# Designing a minibinder for a phosphopantetheine-binding protein

The target is a phosphopantetheine-binding protein from *Streptomyces aureocirculatus*, and the sequence used may represent a single domain of it.

Target sequence: GAARAYVPPSTPQEQQLCDLVAQVLKVERVGMSDDFFDLGGDSLLATRLASRIGKTLGAGVPIRAVFEADDIAALARTVRNASSTRRPKLRRISRSAPTG

Its site is mostly helical. The target's hydrophobic F37, L44, I63 and F67 lie among polar S43, T47 and S51 and charged R64 and E68, while its loops contribute acidic D35, D42 and D70.

The starting binder had 86 residues: MSEEEVIERIVEELSRIIEKRGLRQPEESYPPYSREDLYALLRRQMRSSRELTLYLRDKENNLVRIRVIIRPDGSFTITEERLEKQ

The predicted pose of the binder on its target:
């Protein structure tokens, strides 16, 4: 599509994400309105990005989240949500837990 | 033919190729692509391109690039290209 105006990251997490995307895509700068696939992303680079998001930002996002994000802002929202739900709680995952 | 129907047909054929050839994710620690993953990828790429790309590894650990070219009538071609032996 048409070139988009640069929208800078506004939080430290957004800045880290934009930096990771730029590193994976080997481009100079990534803004919040950029589209990973329009910038040259593919399924291989998406896998690499998801891995680095987990390592650097502590957020386990499924690869589908990268595929579904229309822009970096959408991905950042997913990363933030994954961080808030990622904290492991030691609880048994069971449909019929016997805690009656 | 709707976009969803085209994508479903492509996902079915990709799944068959992946299973029959024993193709796996490029990163060994990652689980195989689910059908939902493939659907999401194709749906996303189809918005901006009629040539879609998926990377996998074969049993000999070669990187394989699968390309899908979608025509306006909903027909498609899937090609497989081995890129490099590790």
């Amino acid at each position: 599509g048409a070139a988009r105006a640069y929208v800078p990251p506004s939080t430290p997490q957004e800045q880290q994400l934009c930096d990771l995307v730029a590193q994976v895509l080997k481009v100079e700068r990534v803004g919040m309105s950029d589209d990973f696939f329009d910038l040259g992303g593919d399924s291989l680079l998406a896998t690499r990005l998801a891995s680095r998001i987990g390592k650097t930002l502590g957020a386990g996002v499924p690869i589908r989240a990268v595929f579904e994000a229309d822009d970096i802002a959408a991905l950042a929202r997913t990363v933030r949500n994954a961080s808030s739900t990622r904290r492991p709680k030691l609880r048994r995952i069971s449909r019929s837990a016997p805690t009656g | 033919m709707s976009e969803e129907e085209v994508i479903e047909r492509i996902v079915e054929e990709l799944s068959r190729i992946i299973e029959k050839r024993g193709l796996r994710q490029p990163e060994e620690s990652y689980p195989p692509y689910s059908r939902e993953d493939l659907y999401a990828l194709l749906r996303r790429q189809m918005r901006s391109s009629r040539e879609l790309t998926l990377y996998l590894r074969d049993k000999e650990n070669n990187l394989v690039r699968i390309r899908v070219i979608i025509r306006p009538d909903g027909s498609f071609t899937i090609t497989e290209e081995r890129l490099e032996k590790q």

All structures and changes in binding described here were predicted by a computational model, and none was measured. Each step mutated the working design, the best so far, and was compared with it.

## The second helix and its neighbours

Step 1 combined D37Q and R44Q in the binder's second helix. D37 had rested against target I63, while R44 had formed a salt bridge with target D35 and lain against target F37 and F67. The result was a large predicted loss, with no reliable placement of the binder. Glutamine can hydrogen-bond but cannot form a salt bridge, so losing either charge may have mattered.

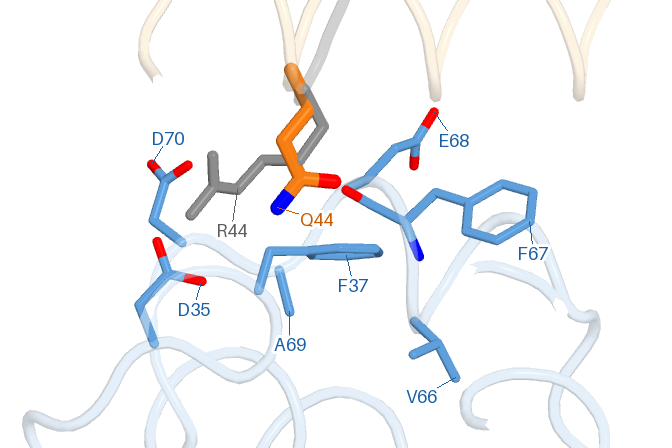
R44Q near target D35, F37, F67 and D70, overlaid on the earlier pose, with the old side chain gray, the new one orange and target residues blue. In every panel, a dashed line is a polar contact in that particular model; the text follows the consensus of the predictions, so the two can differ.

Step 2 paired Y33N with R44Y. The binder's loop residue Y33 had contacted target I63 and F67, and R44 had reached target D35, F37 and F67. This variant ranked far lower and could not be docked convincingly. Asparagine offers little hydrophobic surface and tyrosine lacks arginine's charge, so both mutations were plausible causes.

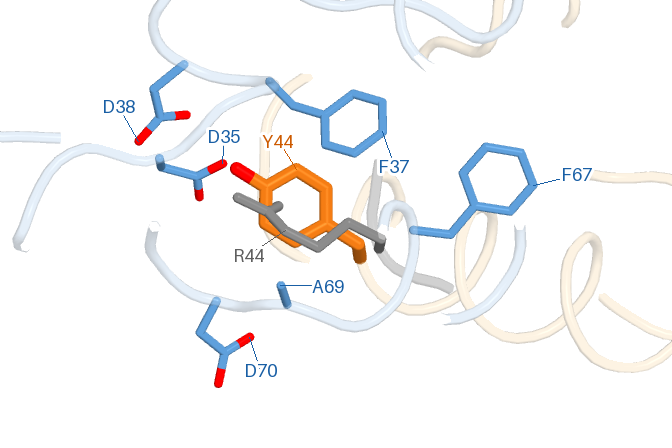
R44Y near target D35, F37 and F67, overlaid on the earlier pose.

Step 3 introduced D37L, beside target I63, and L54R, at a first-strand position that only grazed target S43. Together they were predicted to impair binding severely, and the pose became uncertain. Leucine might seem a natural partner for isoleucine, but it may have been a poor substitute for an acid so near target R64.

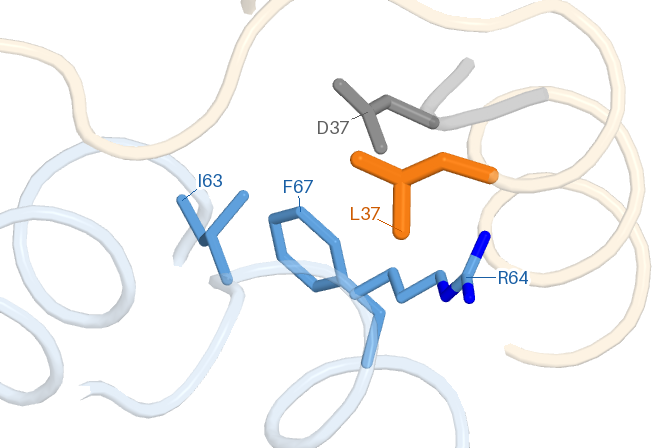
D37L with target I63, R64 and F67.

In step 4, R44Q was joined by A40G, where the binder's alanine had nestled against target R64, F67 and E68. Predicted binding weakened greatly, leaving no trustworthy complex. Besides the missing charge at position 44, glycine removed a packing methyl group and may have destabilized the helix.

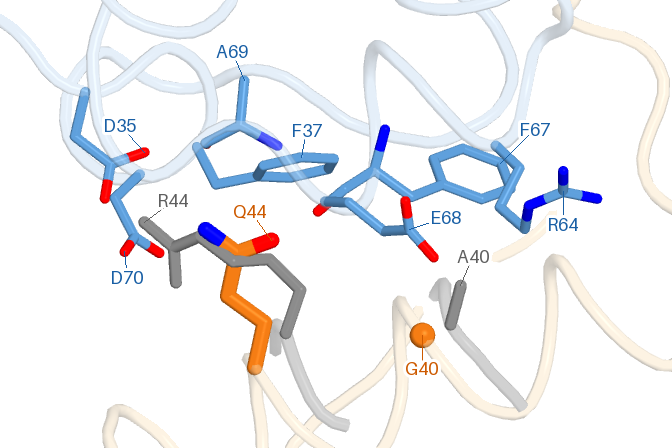
R44Q and A40G near target D35, F37, R64, F67 and E68, overlaid on the earlier pose.

## The loops and the hydrophobic patch

Step 5 made Y30D and L41A. Binder Y30 had leaned on target S51, and L41 on target F37, S43 and F67. The pair gave a predicted gain and entered the working design. D30 hydrogen-bonded to target S51 and contacted target T47, while A41 kept only target F67. Binder D37 now engaged target R64, and binder T53 formed a backbone hydrogen bond to target S43, although binder E27, Y33 and A40 each lost a contact. The smaller side chains may have let the binder settle into better polar pairings.

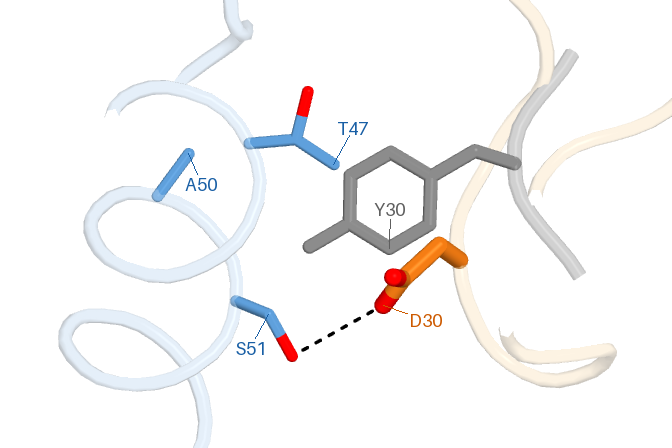
Y30D with target T47, A50 and S51.

Step 6 reversed one mutation with A41L and added T53P. A41 had touched target F67, and T53 had made the backbone bond to target S43. This variant ranked higher, and both mutations were carried forward. L41 and P53 preserved those contacts, binder A40 regained target F67, and binder L52 reached target F37, though D30 lost its hydrogen bond. Fuller coverage of the phenylalanines may have helped, as may a loop stiffened by proline, whose carbonyl can still accept a hydrogen bond.

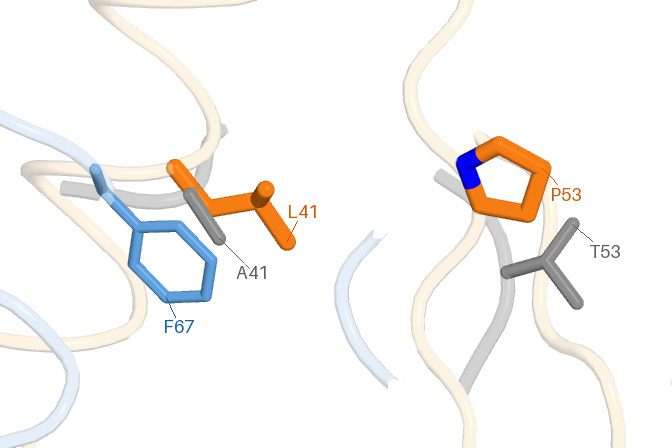
A41L and T53P with target F67.

## Charged positions and the rim

Step 7 tested D37E with R44Y. By now binder D37 contacted target I63 and held target R64 by both a salt bridge and a hydrogen bond to its backbone. Binder R44 bridged target D35 and D70, touched target F37 and bonded to the backbone of target A69. The predicted loss was large, and no dependable pose emerged. Tyrosine could not replace two salt bridges, and glutamate may have been too long for the aspartate's geometry.

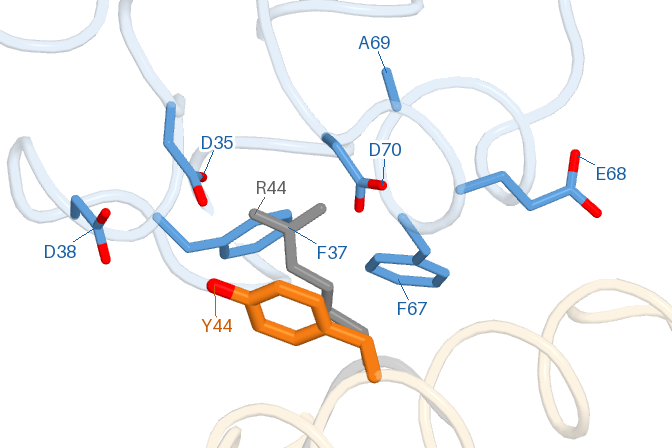
R44Y near target D35, F37, A69 and D70, overlaid on the earlier pose.

Step 8 changed two binder loop residues with Y33H and R50E. Y33 had contacted target I63, and R50 had hydrogen-bonded to the backbone of target F37. The pair was predicted to diminish binding sharply. H33 still met target I63, but E50 found no lasting partner. An acid cannot donate arginine's hydrogen bond and may have been repelled by nearby target aspartates. Histidine, like asparagine earlier, also offered less surface than tyrosine.

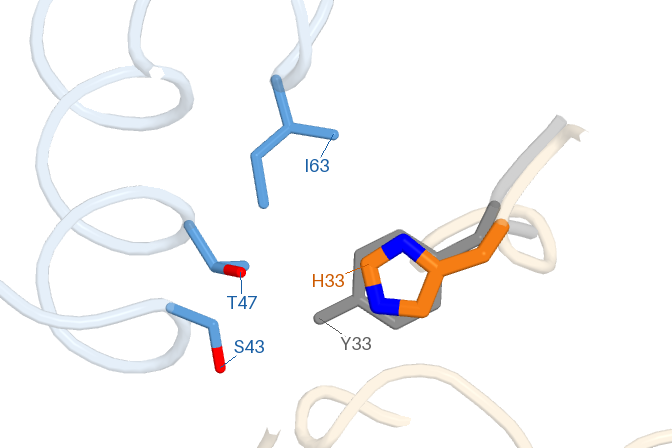
Y33H with target S43, T47 and I63.

Step 9 brought D37F and Y55F. D37 had engaged target I63 and R64, while Y55 lay against target D42 and L44 and made a backbone bond to target S43. The variant ranked far lower. Binder F55 retained all those contacts, but the phenylalanine at position 37 exchanged target R64 for target F67. Binder Y33 also lost target I63, and binder A40 lost target E68. Added hydrophobic contact apparently did not compensate for the polar hold on target R64.

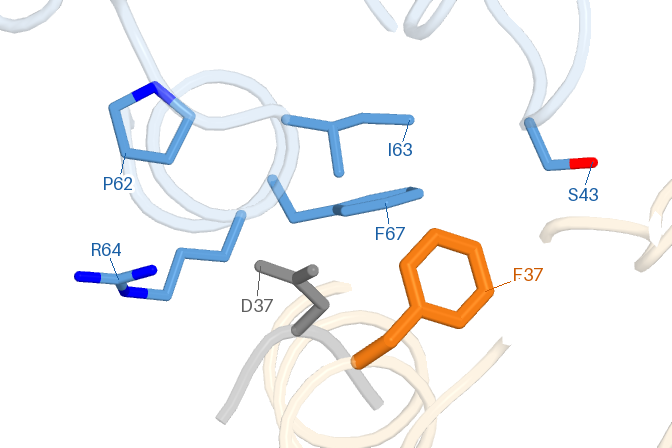
D37F with target I63, R64 and F67.

In step 10, Q25M altered a residue that merely brushed target T47 and I63, and R44F removed the bridges to target D35 and D70. These were predicted to weaken binding. M25 grazed target L44, and F44 sat against target F37 and F67. New salt bridges joined binder D30 to target R48 and binder R50 to target D35, but binder R47 lost target D70 and binder Y55 lost its backbone bond. Phenylalanine seemed to reproduce arginine's packing without its pull on the acidic pair.

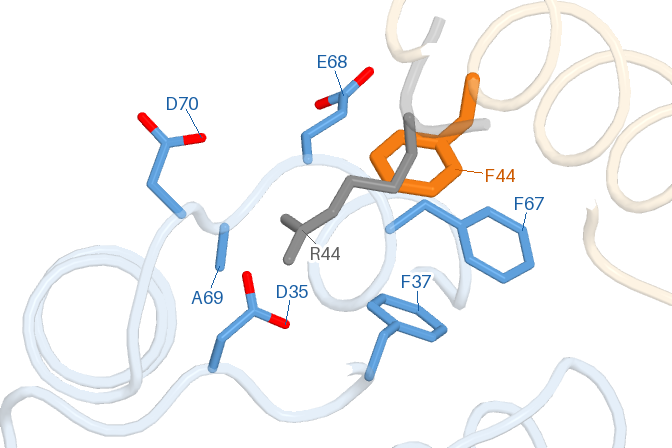
R44F with target D35, F37, F67 and D70.

Step 11 combined E27R, at a position in faint contact with target T47, and P53E, at the backbone bond to target S43. Predicted binding was badly impaired, and the binder's placement was unreliable. Glutamate may have loosened the loop or been repelled by target D42, but the charge reversal at position 27 could equally have contributed.

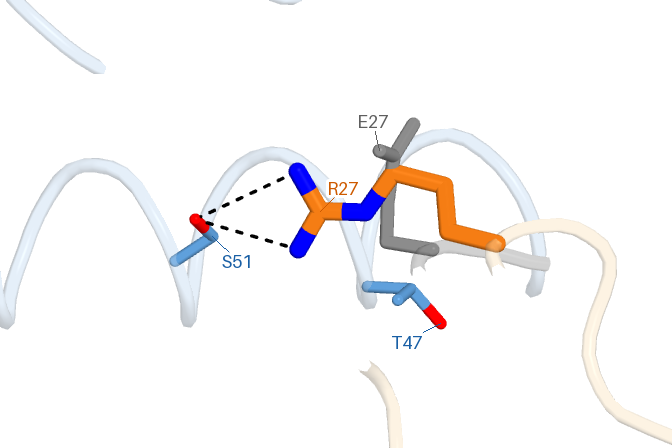
E27R with target T47 and S51.

Step 12 made R47Y and L54Y. Binder R47 had formed a salt bridge with target D70, whereas L54 had scarcely reached target S43. The result was a predicted loss. Y47 had no persistent contact and Y54 remained marginal. Binder Y33 gained target F67 and binder L41 gained target F37, evidently too little to offset the likely cost of the missing bridge.

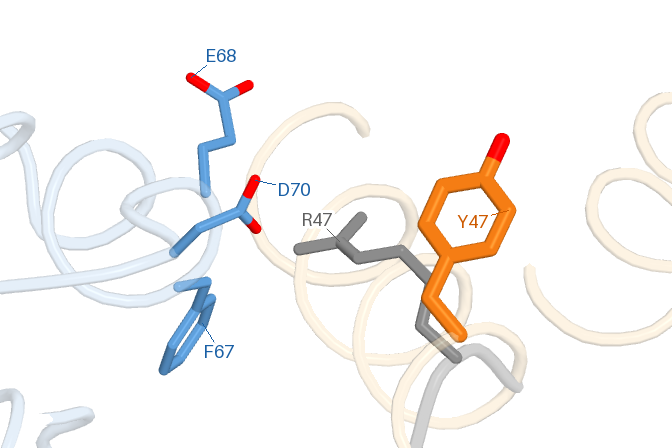
R47Y with target F67, E68 and D70.

Step 13 revisited the same positions, next to target D70 and S43, with R47V and L54W. This pair ranked far lower. W54 reached target F67, but V47 made no stable contact. The absent charge was again a likely cause, and tryptophan's bulk may have added strain.

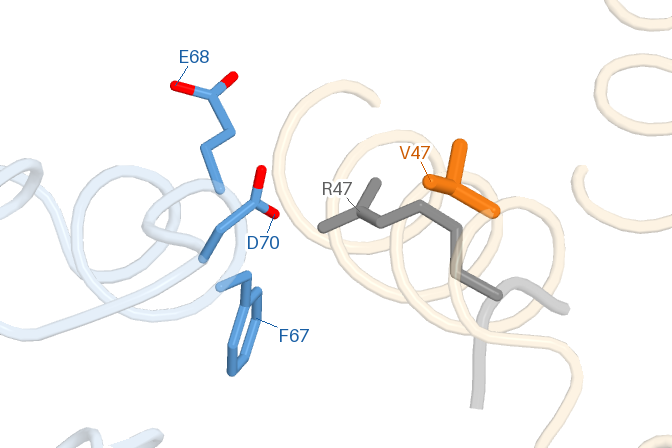
R47V with target F67, E68 and D70.

Step 14 paired E36P with D37E. Both binder residues had contacted target R64, with D37 also supplying the salt bridge and hydrogen bond and touching target I63. A large predicted loss followed. P36 still touched target R64, and E37 lay against target I63, R64 and F67 but made neither polar interaction. Binder Y33 shifted from target I63 to F67, and binder D30 left target T47. Keeping the charge was seemingly insufficient without aspartate's shorter reach, although proline may also have disturbed the helix.

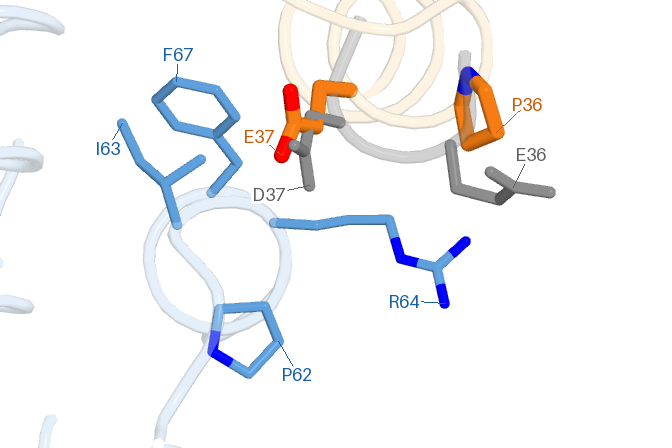
D37E and E36P with target P62, I63, R64 and F67.

## The first strand and flanking loops

Step 15 introduced R35D and Y55Q. Binder R35 had no regular target partner, while Y55 contacted target D42 and L44 and bonded through its backbone to target S43. The mutations were predicted to strengthen binding and joined the working design. The new aspartate also lacked a partner, and Q55 only skimmed the tyrosine's former neighbours, but binder Y33 gained a hydrogen bond to the backbone of target S43. Removing the ring may have made room for this bond, or an acid near the helix's start may have stabilized it. The two effects could not be separated.

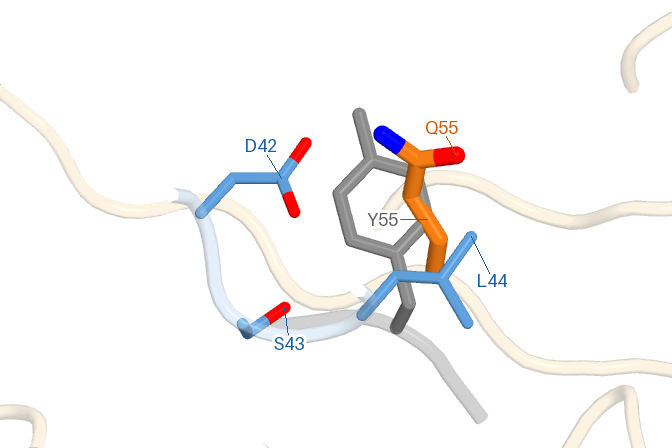
Y55Q with target D42, S43 and L44.

Step 16 tried Q25L and P31H. Both binder residues had lightly touched target I63, and Q25 also target T47. The variant ranked far lower. L25 stayed peripheral and H31 had no consistent contact. Binder E27 gained a salt bridge with target R48, but binder D30 lost target T47 and binder Y33 lost its new hydrogen bond. Proline may have been holding that loop in shape.

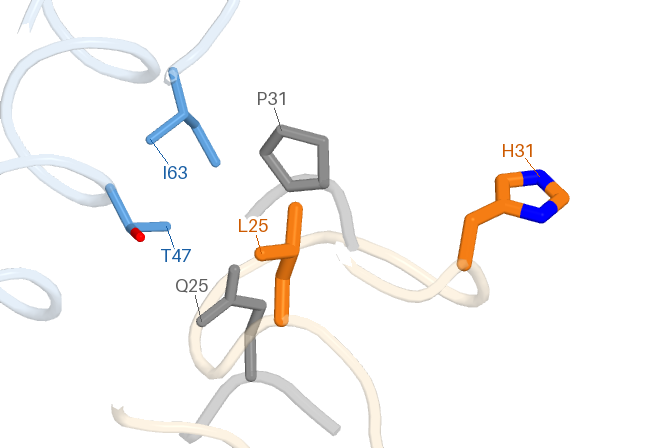
Q25L and P31H with target T47 and I63.

Step 17 replaced two binder prolines through P31E and P53T, the first barely reaching target I63 and the second bonded to target S43. Predicted binding diminished greatly, with no credible pose. Threonine had made the same backbone bond earlier, so increased loop flexibility was a likelier explanation than an inability to form it.

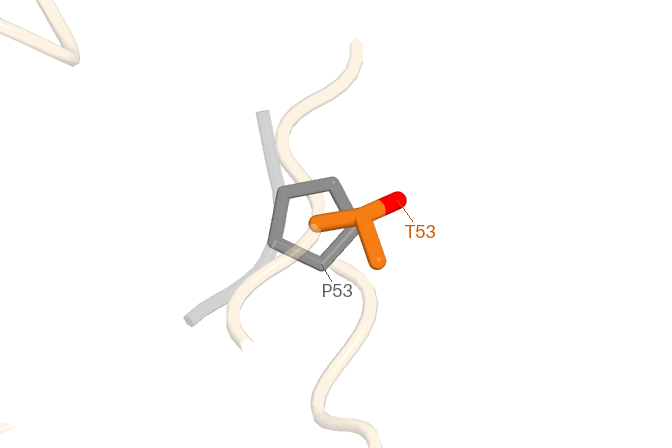
P53T, with no target residue close enough to be drawn.

Step 18 combined R47K, at the salt bridge to target D70, with L52W, against target F37. The pair was predicted to impair binding heavily. K47 hardly reached target D70 despite its positive charge, while W52 still contacted target F37. Arginine's longer, forked side chain may have been needed, or tryptophan may have crowded the interface.

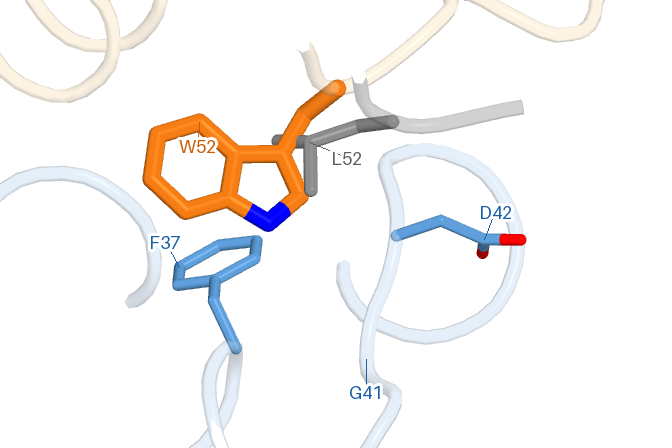
L52W with target F37, G41 and D42.

## What the target favors

The best design came from step 15 and carried Y30D, R35D, T53P and Y55Q, with L41 restored. It ranked far higher than the start, and its interface was predicted with confidence.

Final sequence: MSEEEVIERIVEELSRIIEKRGLRQPEESDPPYSDEDLYALLRRQMRSSRELPLQLRDKENNLVRIRVIIRPDGSFTITEERLEKQ

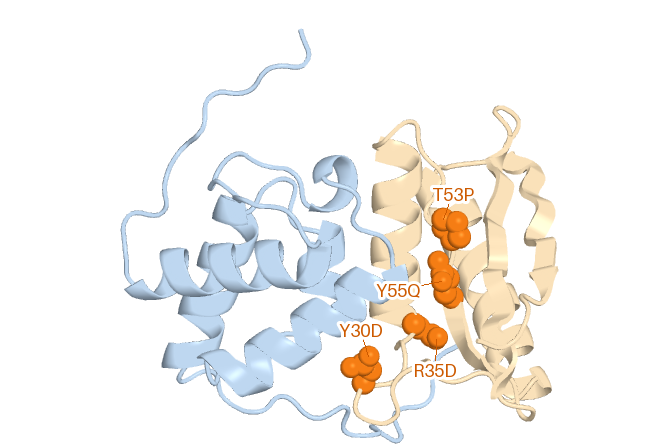
The whole final complex, with the target pale blue, the binder pale orange and side chains that differ from the start as orange spheres.

Because mutations came in pairs, preferences at single positions remain inferences. The predictions favor a binder whose second helix presents arginines at 44 and 47 to the target's acidic D35 and D70, and a short aspartate at 37 to target R64. Every variant that replaced one of these three ranked lower, including those that kept the charge.

Around them, the predictions favor modest hydrophobic side chains: binder A40 and L41 against target F67, and binder L52 against target F37. In the binder's loops, they favor Y33 packing on target I63 and F67 while hydrogen-bonding to target S43 and T47, D30 beside target T47 and S51, and P53 making a backbone bond to target S43. Binder P26 covers target L44, and position 55 does not appear to need a ring.

The predictions argue against trading the charged anchors for hydrophobic contact, shrinking binder Y33, adding bulk at binder positions 52 and 54, or removing the prolines at 31 and 53.